# Designing a minibinder against an Enterobacteriaceae acetyltransferase

Target acetyltransferase, possibly a single domain of it: MRVAVINAQPVGFISRIEHYIDMLFVDPEYTRRGVASALLIPLIKSESELTVDASITAKPFFERYGFQTVKQQRVECRGAWFTNFSMRYKPQH

Starting binder, 80 residues: SLRLVLGFIRFLVTILNNFIKTVALSGDLKILKILAKAFKETLEKAQKEIQKESGPEAEAMKLIIQLFSNFYNKFVEKYN

Folding the sequences together gives this model.
């Protein structure tokens, strides 16, 4: 688990279980400052494969880093339904 | 346990990612209230449970819980 800190404040974090990106979150006030990229890039450099379940808003971010959608799925939380995308990163050879 | 706290953190991430999208769309206040209540309840459970833990992993989780508490106070509380 890695935590991004700016001015002594936690602003984002990433966690993984083996090749699965378990969680990635960035404080909305710190978007477009490269926090999400700084958390993700070290994993991309160190791993031959990565997978994630991305929200619709996170999908374009993962696509920019070479992730491709494997399937679309729906997830229910306390009576609210939303769409997630199962995505995979596999570097080309 | 740290495993229990991780489960709370995972649930909070799920809520936040969907809450931010719903707010950005000027979305359904009914759904926002449901998510805000679930966020507050789960955050309180995580805050209580993490106080029982120590070590480097627990310190990282305390930072994450602090991040969620700050976000709740700034953006989520008003939808309860």
């Amino acid at each position: 688990m890695r935590v991004a800190v700016i001015n002594a404040q936690p602003v984002g974090f990433i966690s993984r279980i083996e090749h699965y990106i378990d969680m990635l979150f960035v404080d909305p006030e710190y978007t477009r400052r490269g926090v999400a990229s700084a958390l993700l890039i070290p994993l991309i450099k160190s791993e031959s494969e990565l997978t994630v379940d991305a929200s619709i808003t996170a999908k374009p971010f993962f696509e920019r880093y070479g992730f491709q959608t494997v399937k679309q799925q729906r997830v229910e939380c306390r009576g609210a339904w939303f769409t997630n995308f199962s995505m995979r990163y596999k570097p080309q050879h | 346990s740290l495993r229990l706290v991780l489960g709370f953190i995972r649930f909070l991430v799920t809520i936040l990612n969907n809450f931010i999208k719903t707010v950005a769309l000027s979305g359904d206040l009914k759904i926002l209230k449901i998510l805000a209540k679930a966020f507050k309840e789960t955050l309180e459970k995580a805050q209580k449970e993490i106080q029982k833990e120590s070590g480097p992993e627990a310190e990282a989780m305390k930072l994450i819980i602090q991040l969620f508490s700050n976000f709740y106070n700034k953006f989520v509380e008003k939808y309860n």

The site centres on a hydrophobic strand surface formed by the target's Phe13, Met23 and Phe25. Binder helix 1 lies across it and reaches target Asp22, Ile56 and Phe82. Helix 3 shares the central patch and also covers target Val3, Pro10 and Pro28, while helix 2 makes a salt bridge to target Arg78.

All structures and shifts in binding described here are computed, not measured. Each step makes one change to the parent sequence, the best design up to that point.

## Step 1

What happens when Ile34Trp puts a large ring on binder helix 2?

Prediction: The ranking is about the same, so Ile34 stays. Neither side chain keeps steady contact with the target, which suggests the extra bulk has nothing to grip.

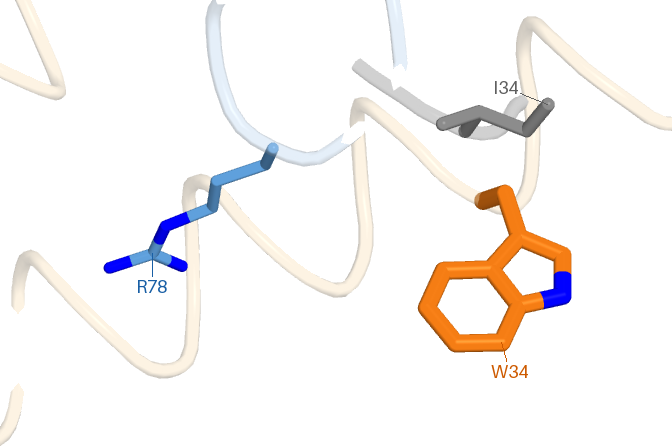
Ile34Trp near target Arg78, with the old side chain gray, the new one orange and the target blue. In every panel, a dashed line is a polar contact in that particular model; the text follows the consensus of the predictions, so the two can differ.

## Step 2

How does Met61Ile, in helix 3, compare with the parent sequence?

Prediction: The two rank about level, and the change is set aside. The binder's methionine rests against target Met1, whereas the shorter isoleucine only grazes it. That contact seems to contribute little.

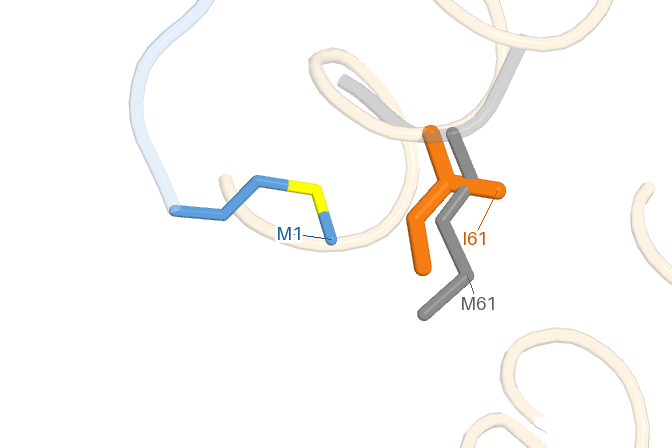
Met61Ile beside target Met1.

## Step 3

Arg10Lys exchanges one positive side chain for another in helix 1. What follows?

Prediction: Expected binding is essentially unchanged, and Arg10 remains. Lysine keeps both the salt bridge to target Asp22 and the packing on target Met23, so either residue appears to serve. Binder Lys21 also picks up target Phe82, without evident benefit.

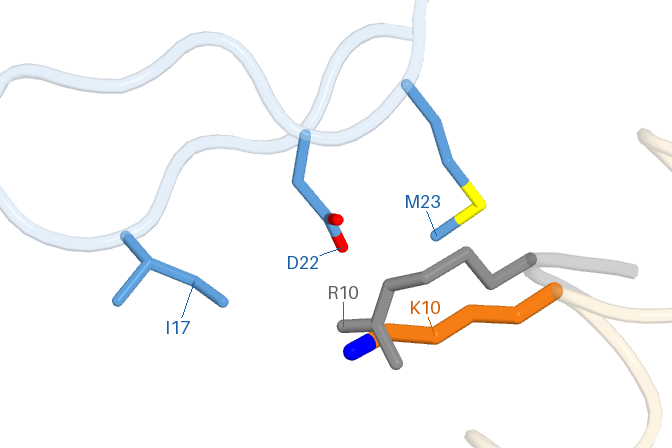
Arg10Lys with target Ile17, Asp22 and Met23.

## Step 4

What does Gln66Ala do in helix 3?

Prediction: The variant ranks alongside the parent sequence and is not kept. Glutamine leans on target Pro10, while alanine has no lasting contact. Elsewhere, binder Asn17 gains a hydrogen bond to the backbone of target Leu24, and binder Phe75 leaves target Glu29. These differences may be minor or may cancel.

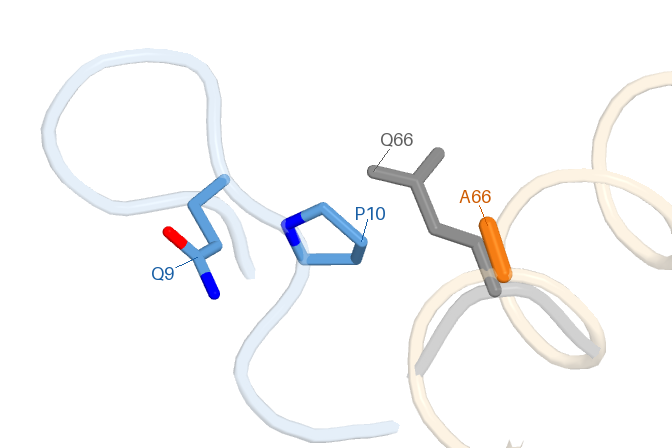
Gln66Ala with target Gln9 and Pro10.

## Step 5

Leu16Ile moves a side-chain branch closer to the backbone of helix 1. How does it fare?

Prediction: The variant is expected to be a stronger binder and becomes the parent sequence. Both isomers sit against target Phe25, so the contacts do not explain the gain. Leucine's shape may be an imperfect fit beside that ring.

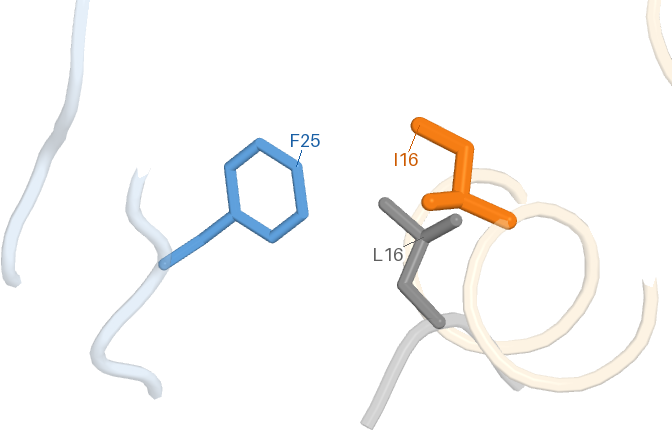
Leu16Ile beside target Phe25.

## Step 6

What is the effect of Ala60Glu in helix 3?

Prediction: It ranks lower, so Ala60 stays. Both residues only brush target Met1 and Val3, and an added contact between binder Val13 and target Met23 does not compensate. Plausibly, a charge beside these nonpolar side chains loses some hydration without finding a partner.

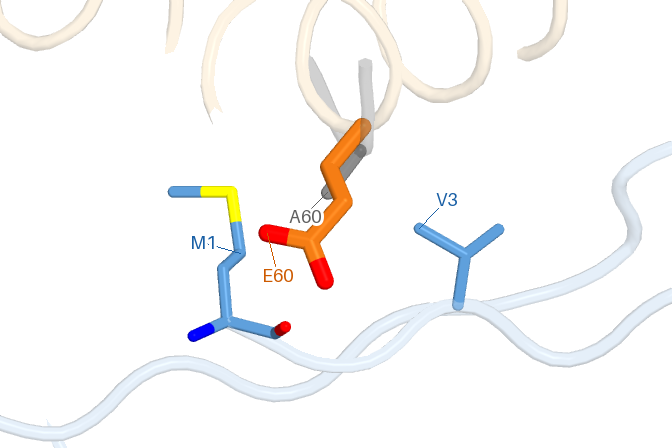
Ala60Glu with target Met1 and Val3.

## Step 7

Asn70Ser shortens a polar side chain in helix 3. Where does it rank?

Prediction: About level with the parent sequence, which keeps Asn70. Asparagine hydrogen-bonds to target Gln9, and serine holds no steady contact. The bond seems dispensable, perhaps because water satisfies these groups nearly as well.

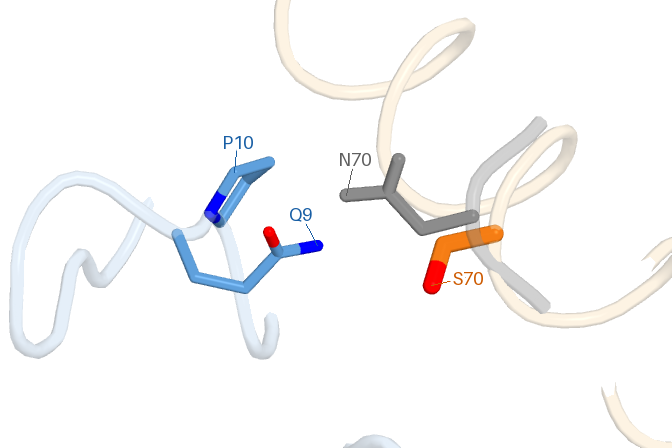
Asn70Ser with target Gln9 and Pro10.

## Step 8

How does the design respond to Phe75Pro, late in helix 3?

Prediction: A weaker binder is expected, and the change is dropped. Phenylalanine lies against target Glu29, but proline makes no stable contact, and binder Lys74 also stops packing there. Proline lacks the backbone amide hydrogen that a helix uses, so it probably distorts this stretch as well as removing the ring.

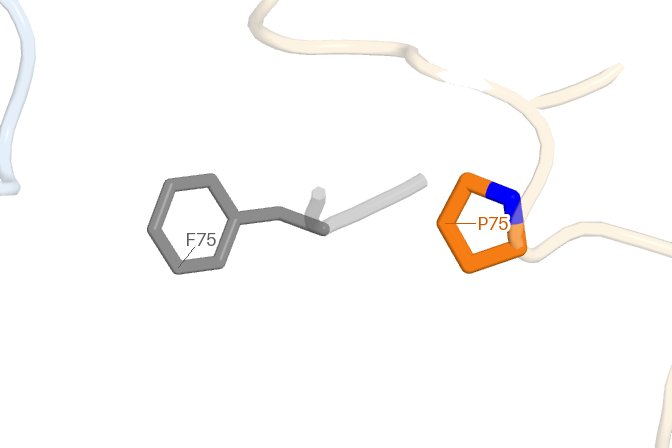
Phe75Pro, with the old binder laid onto the new pose.

## Step 9

What comes of Leu67Pro, nearer the middle of helix 3?

Prediction: It ranks far lower, and Leu67 is retained. Leucine nestles among target Pro10, Val11, Gly12 and Phe25. The proline variant cannot be placed reliably on the target, so its contacts are unknown. Lost hydrophobic packing and a disrupted helix are both likely causes, and this step cannot separate them.

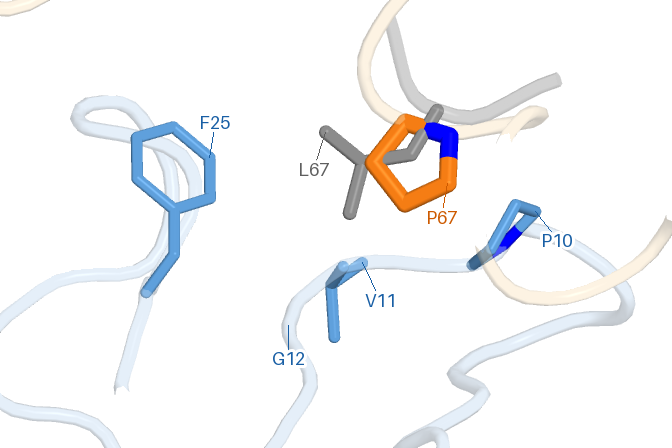
Leu67Pro laid onto the earlier design's pose, with target Pro10, Val11, Gly12 and Phe25.

## Step 10

Leu6Trp enlarges a side chain early in helix 1. What is the result?

Prediction: This is expected to be a weaker binder, so Leu6 stays. Leucine skims target Met1, Asp22 and Met23, whereas tryptophan presses on target Met1, Phe13, Ser15 and Met23. Binder Ile9 loses target Met23 as binder Val13 gains it, and binder Ile20 reaches target Pro28. The added contacts do not account for the decline, though the ring may crowd an already fitted surface.

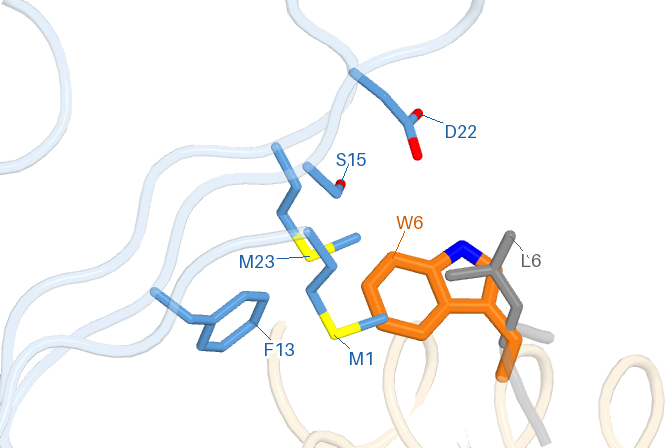
Leu6Trp with target Met1, Phe13, Ser15, Asp22 and Met23.

## Step 11

Lys21Asp reverses a charge in helix 1. How does it compare?

Prediction: The variant ranks far higher and becomes the parent sequence. Just before the change, Lys21 has no steady hold on the target. Aspartate hydrogen-bonds to the backbone of target Ile56 and Thr57, bonds to the Thr57 side chain and packs against Ile56.

These target residues begin a helix, where free backbone amides and a partial positive charge suit a short carboxylate, so aspartate probably acts as a cap. Binder Phe11, Val13 and Asn17 also gain contacts with target Cys77, Met23 and Ser55, respectively, while binder Met61 and Asn70 let go of target Met1 and Gln9.

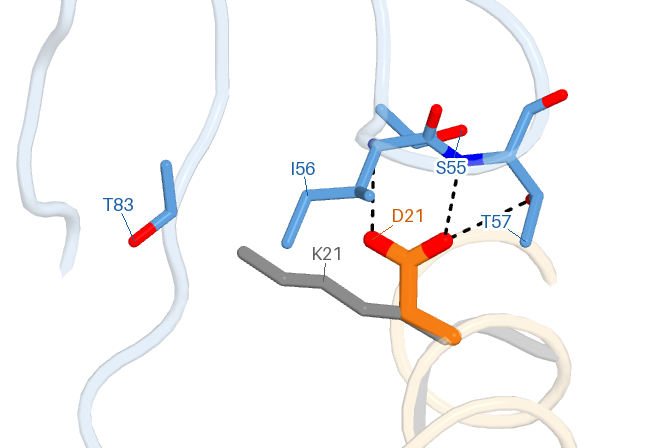
Lys21Asp with target Ser55, Ile56, Thr57 and Thr83, the old binder laid onto the new pose.

## Step 12

What happens when Phe11Glu replaces a ring with an acid in helix 1?

Prediction: The rank hardly moves, and Phe11 is kept. Packing on target Cys77 and Arg78 gives way to a salt bridge with Arg78, but binder Glu41 loses its own bridge to that arginine. The new ion pair seems merely to replace the old one.

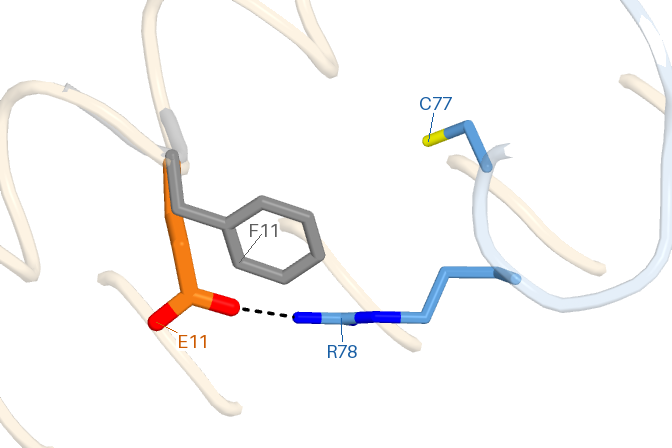
Phe11Glu with target Cys77 and Arg78.

## Step 13

How does Asn17Thr, also in helix 1, fare?

Prediction: It is expected to bind about as well as the parent sequence and is not adopted. Asparagine rests on target Ser55, which threonine scarcely reaches. This contact appears to carry little weight.

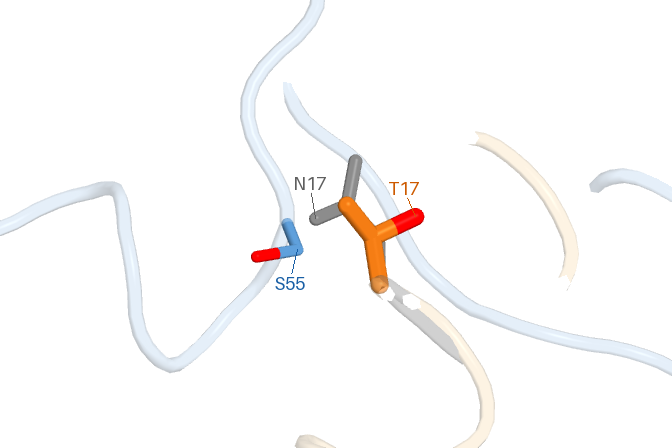
Asn17Thr beside target Ser55.

## Step 14

Phe75Tyr adds a hydroxyl to a ring in helix 3. What follows?

Prediction: The ranking is similar, so Phe75 remains. Phenylalanine now touches target Pro28 and Glu29, and tyrosine keeps only Pro28. Losing Glu29 is tolerated here, which suggests that proline's cost in step 8 comes from backbone distortion or from having no ring at all.

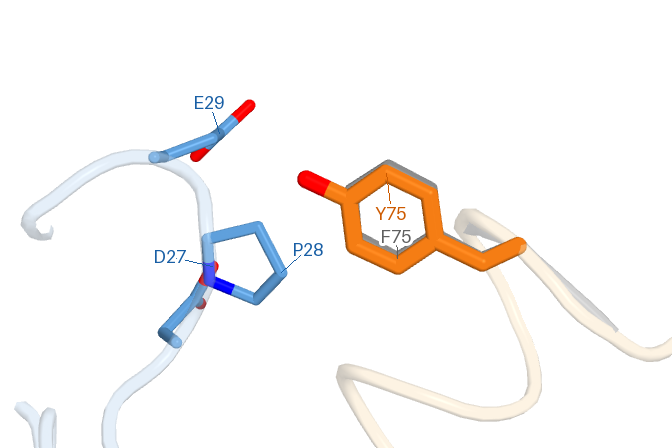
Phe75Tyr with target Asp27, Pro28 and Glu29.

## Step 15

What does Ile16Ala do in helix 1?

Prediction: It ranks higher and is carried forward as the parent sequence. Alanine still meets target Phe25, and binder Ile20 now joins it there. Binder Leu67 gains target Phe13 and binder Asn70 regains its bond to target Gln9, while binder Leu63 loses target Pro10.

A small residue may let the neighbouring side chains settle closer. Alanine also favors helices, but that alone would not explain why isoleucine outranks leucine, the better helix former of those two.

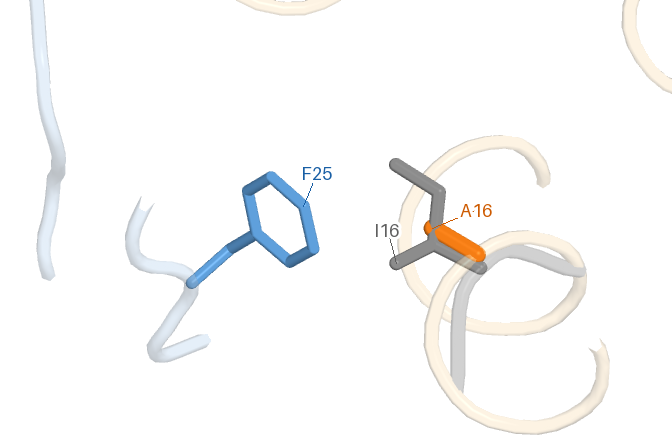
Ile16Ala beside target Phe25.

## Step 16

How does Asn70Ser behave in a binder that carries Ala16 and Asp21?

Prediction: Again the rank is about unchanged, and Asn70 stays. Serine gives up the hydrogen bond and only grazes target Gln9 and Asp27, while binder Leu63 and Leu67 pick up target Pro10 and Asp27, respectively. The bond looks optional in both backgrounds.

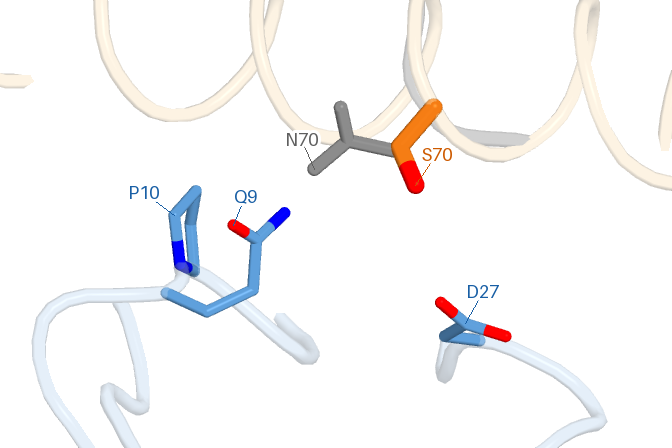
Asn70Ser with target Gln9, Pro10 and Asp27.

## Step 17

Asn18Tyr places an aromatic side chain on helix 1. Where does it rank?

Prediction: It is roughly tied with the parent sequence and is left out. Tyrosine keeps asparagine's packing on target Phe82 and adds a hydrogen bond to target Asn84, while binder Asn70 loses its bond to target Gln9. The rearrangement apparently brings no net advantage.

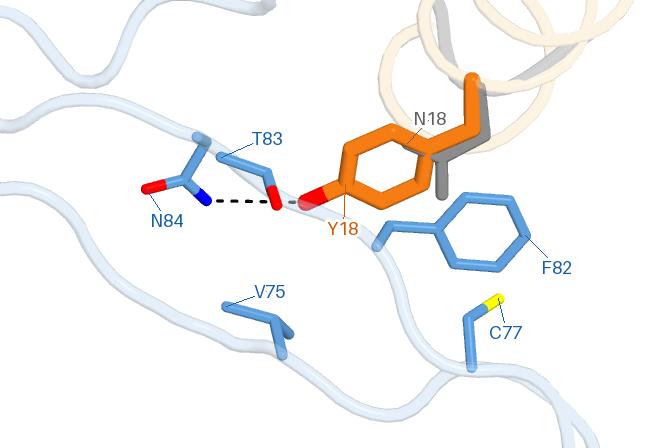
Asn18Tyr with target Val75, Cys77, Phe82, Thr83 and Asn84.

## The best design and what the target wants

The highest-ranked design: SLRLVLGFIRFLVTIANNFIDTVALSGDLKILKILAKAFKETLEKAQKEIQKESGPEAEAMKLIIQLFSNFYNKFVEKYN

It differs from the start by Leu16Ala and Lys21Asp, is expected to be a far stronger binder, and has a confidently modelled interface.

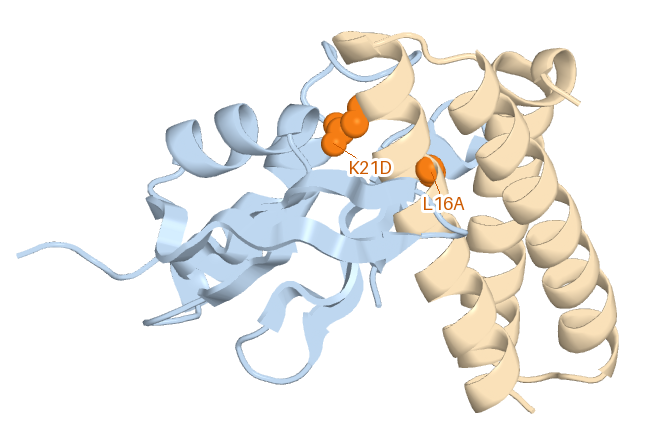
The whole final complex, with the target pale blue, the binder pale orange and the side chains that differ from the start as orange spheres.

The predictions favor a hydrophobic binder face, built from Ile9, Val13, Ile20, Ile64, Leu67, Phe68 and Phe71, over the target's Phe13, Met23 and Phe25. Of those binder residues only Leu67 is varied, so the case for the others rests on modelled contacts. The clearest preferences are for aspartate at binder position 21, where it can cap the target helix at Ile56 and Thr57, and for a small alanine at position 16 against target Phe25.

The edges are more permissive. Binder position 10 accepts arginine or lysine opposite target Asp22, position 11 accepts phenylalanine or glutamate beside target Arg78, and position 75 accepts phenylalanine or tyrosine. Hydrogen bonds from binder positions 18 and 70 make little computed difference. The predictions disfavor tryptophan at binder position 6, glutamate at position 60, and proline at positions 67 and 75 of helix 3.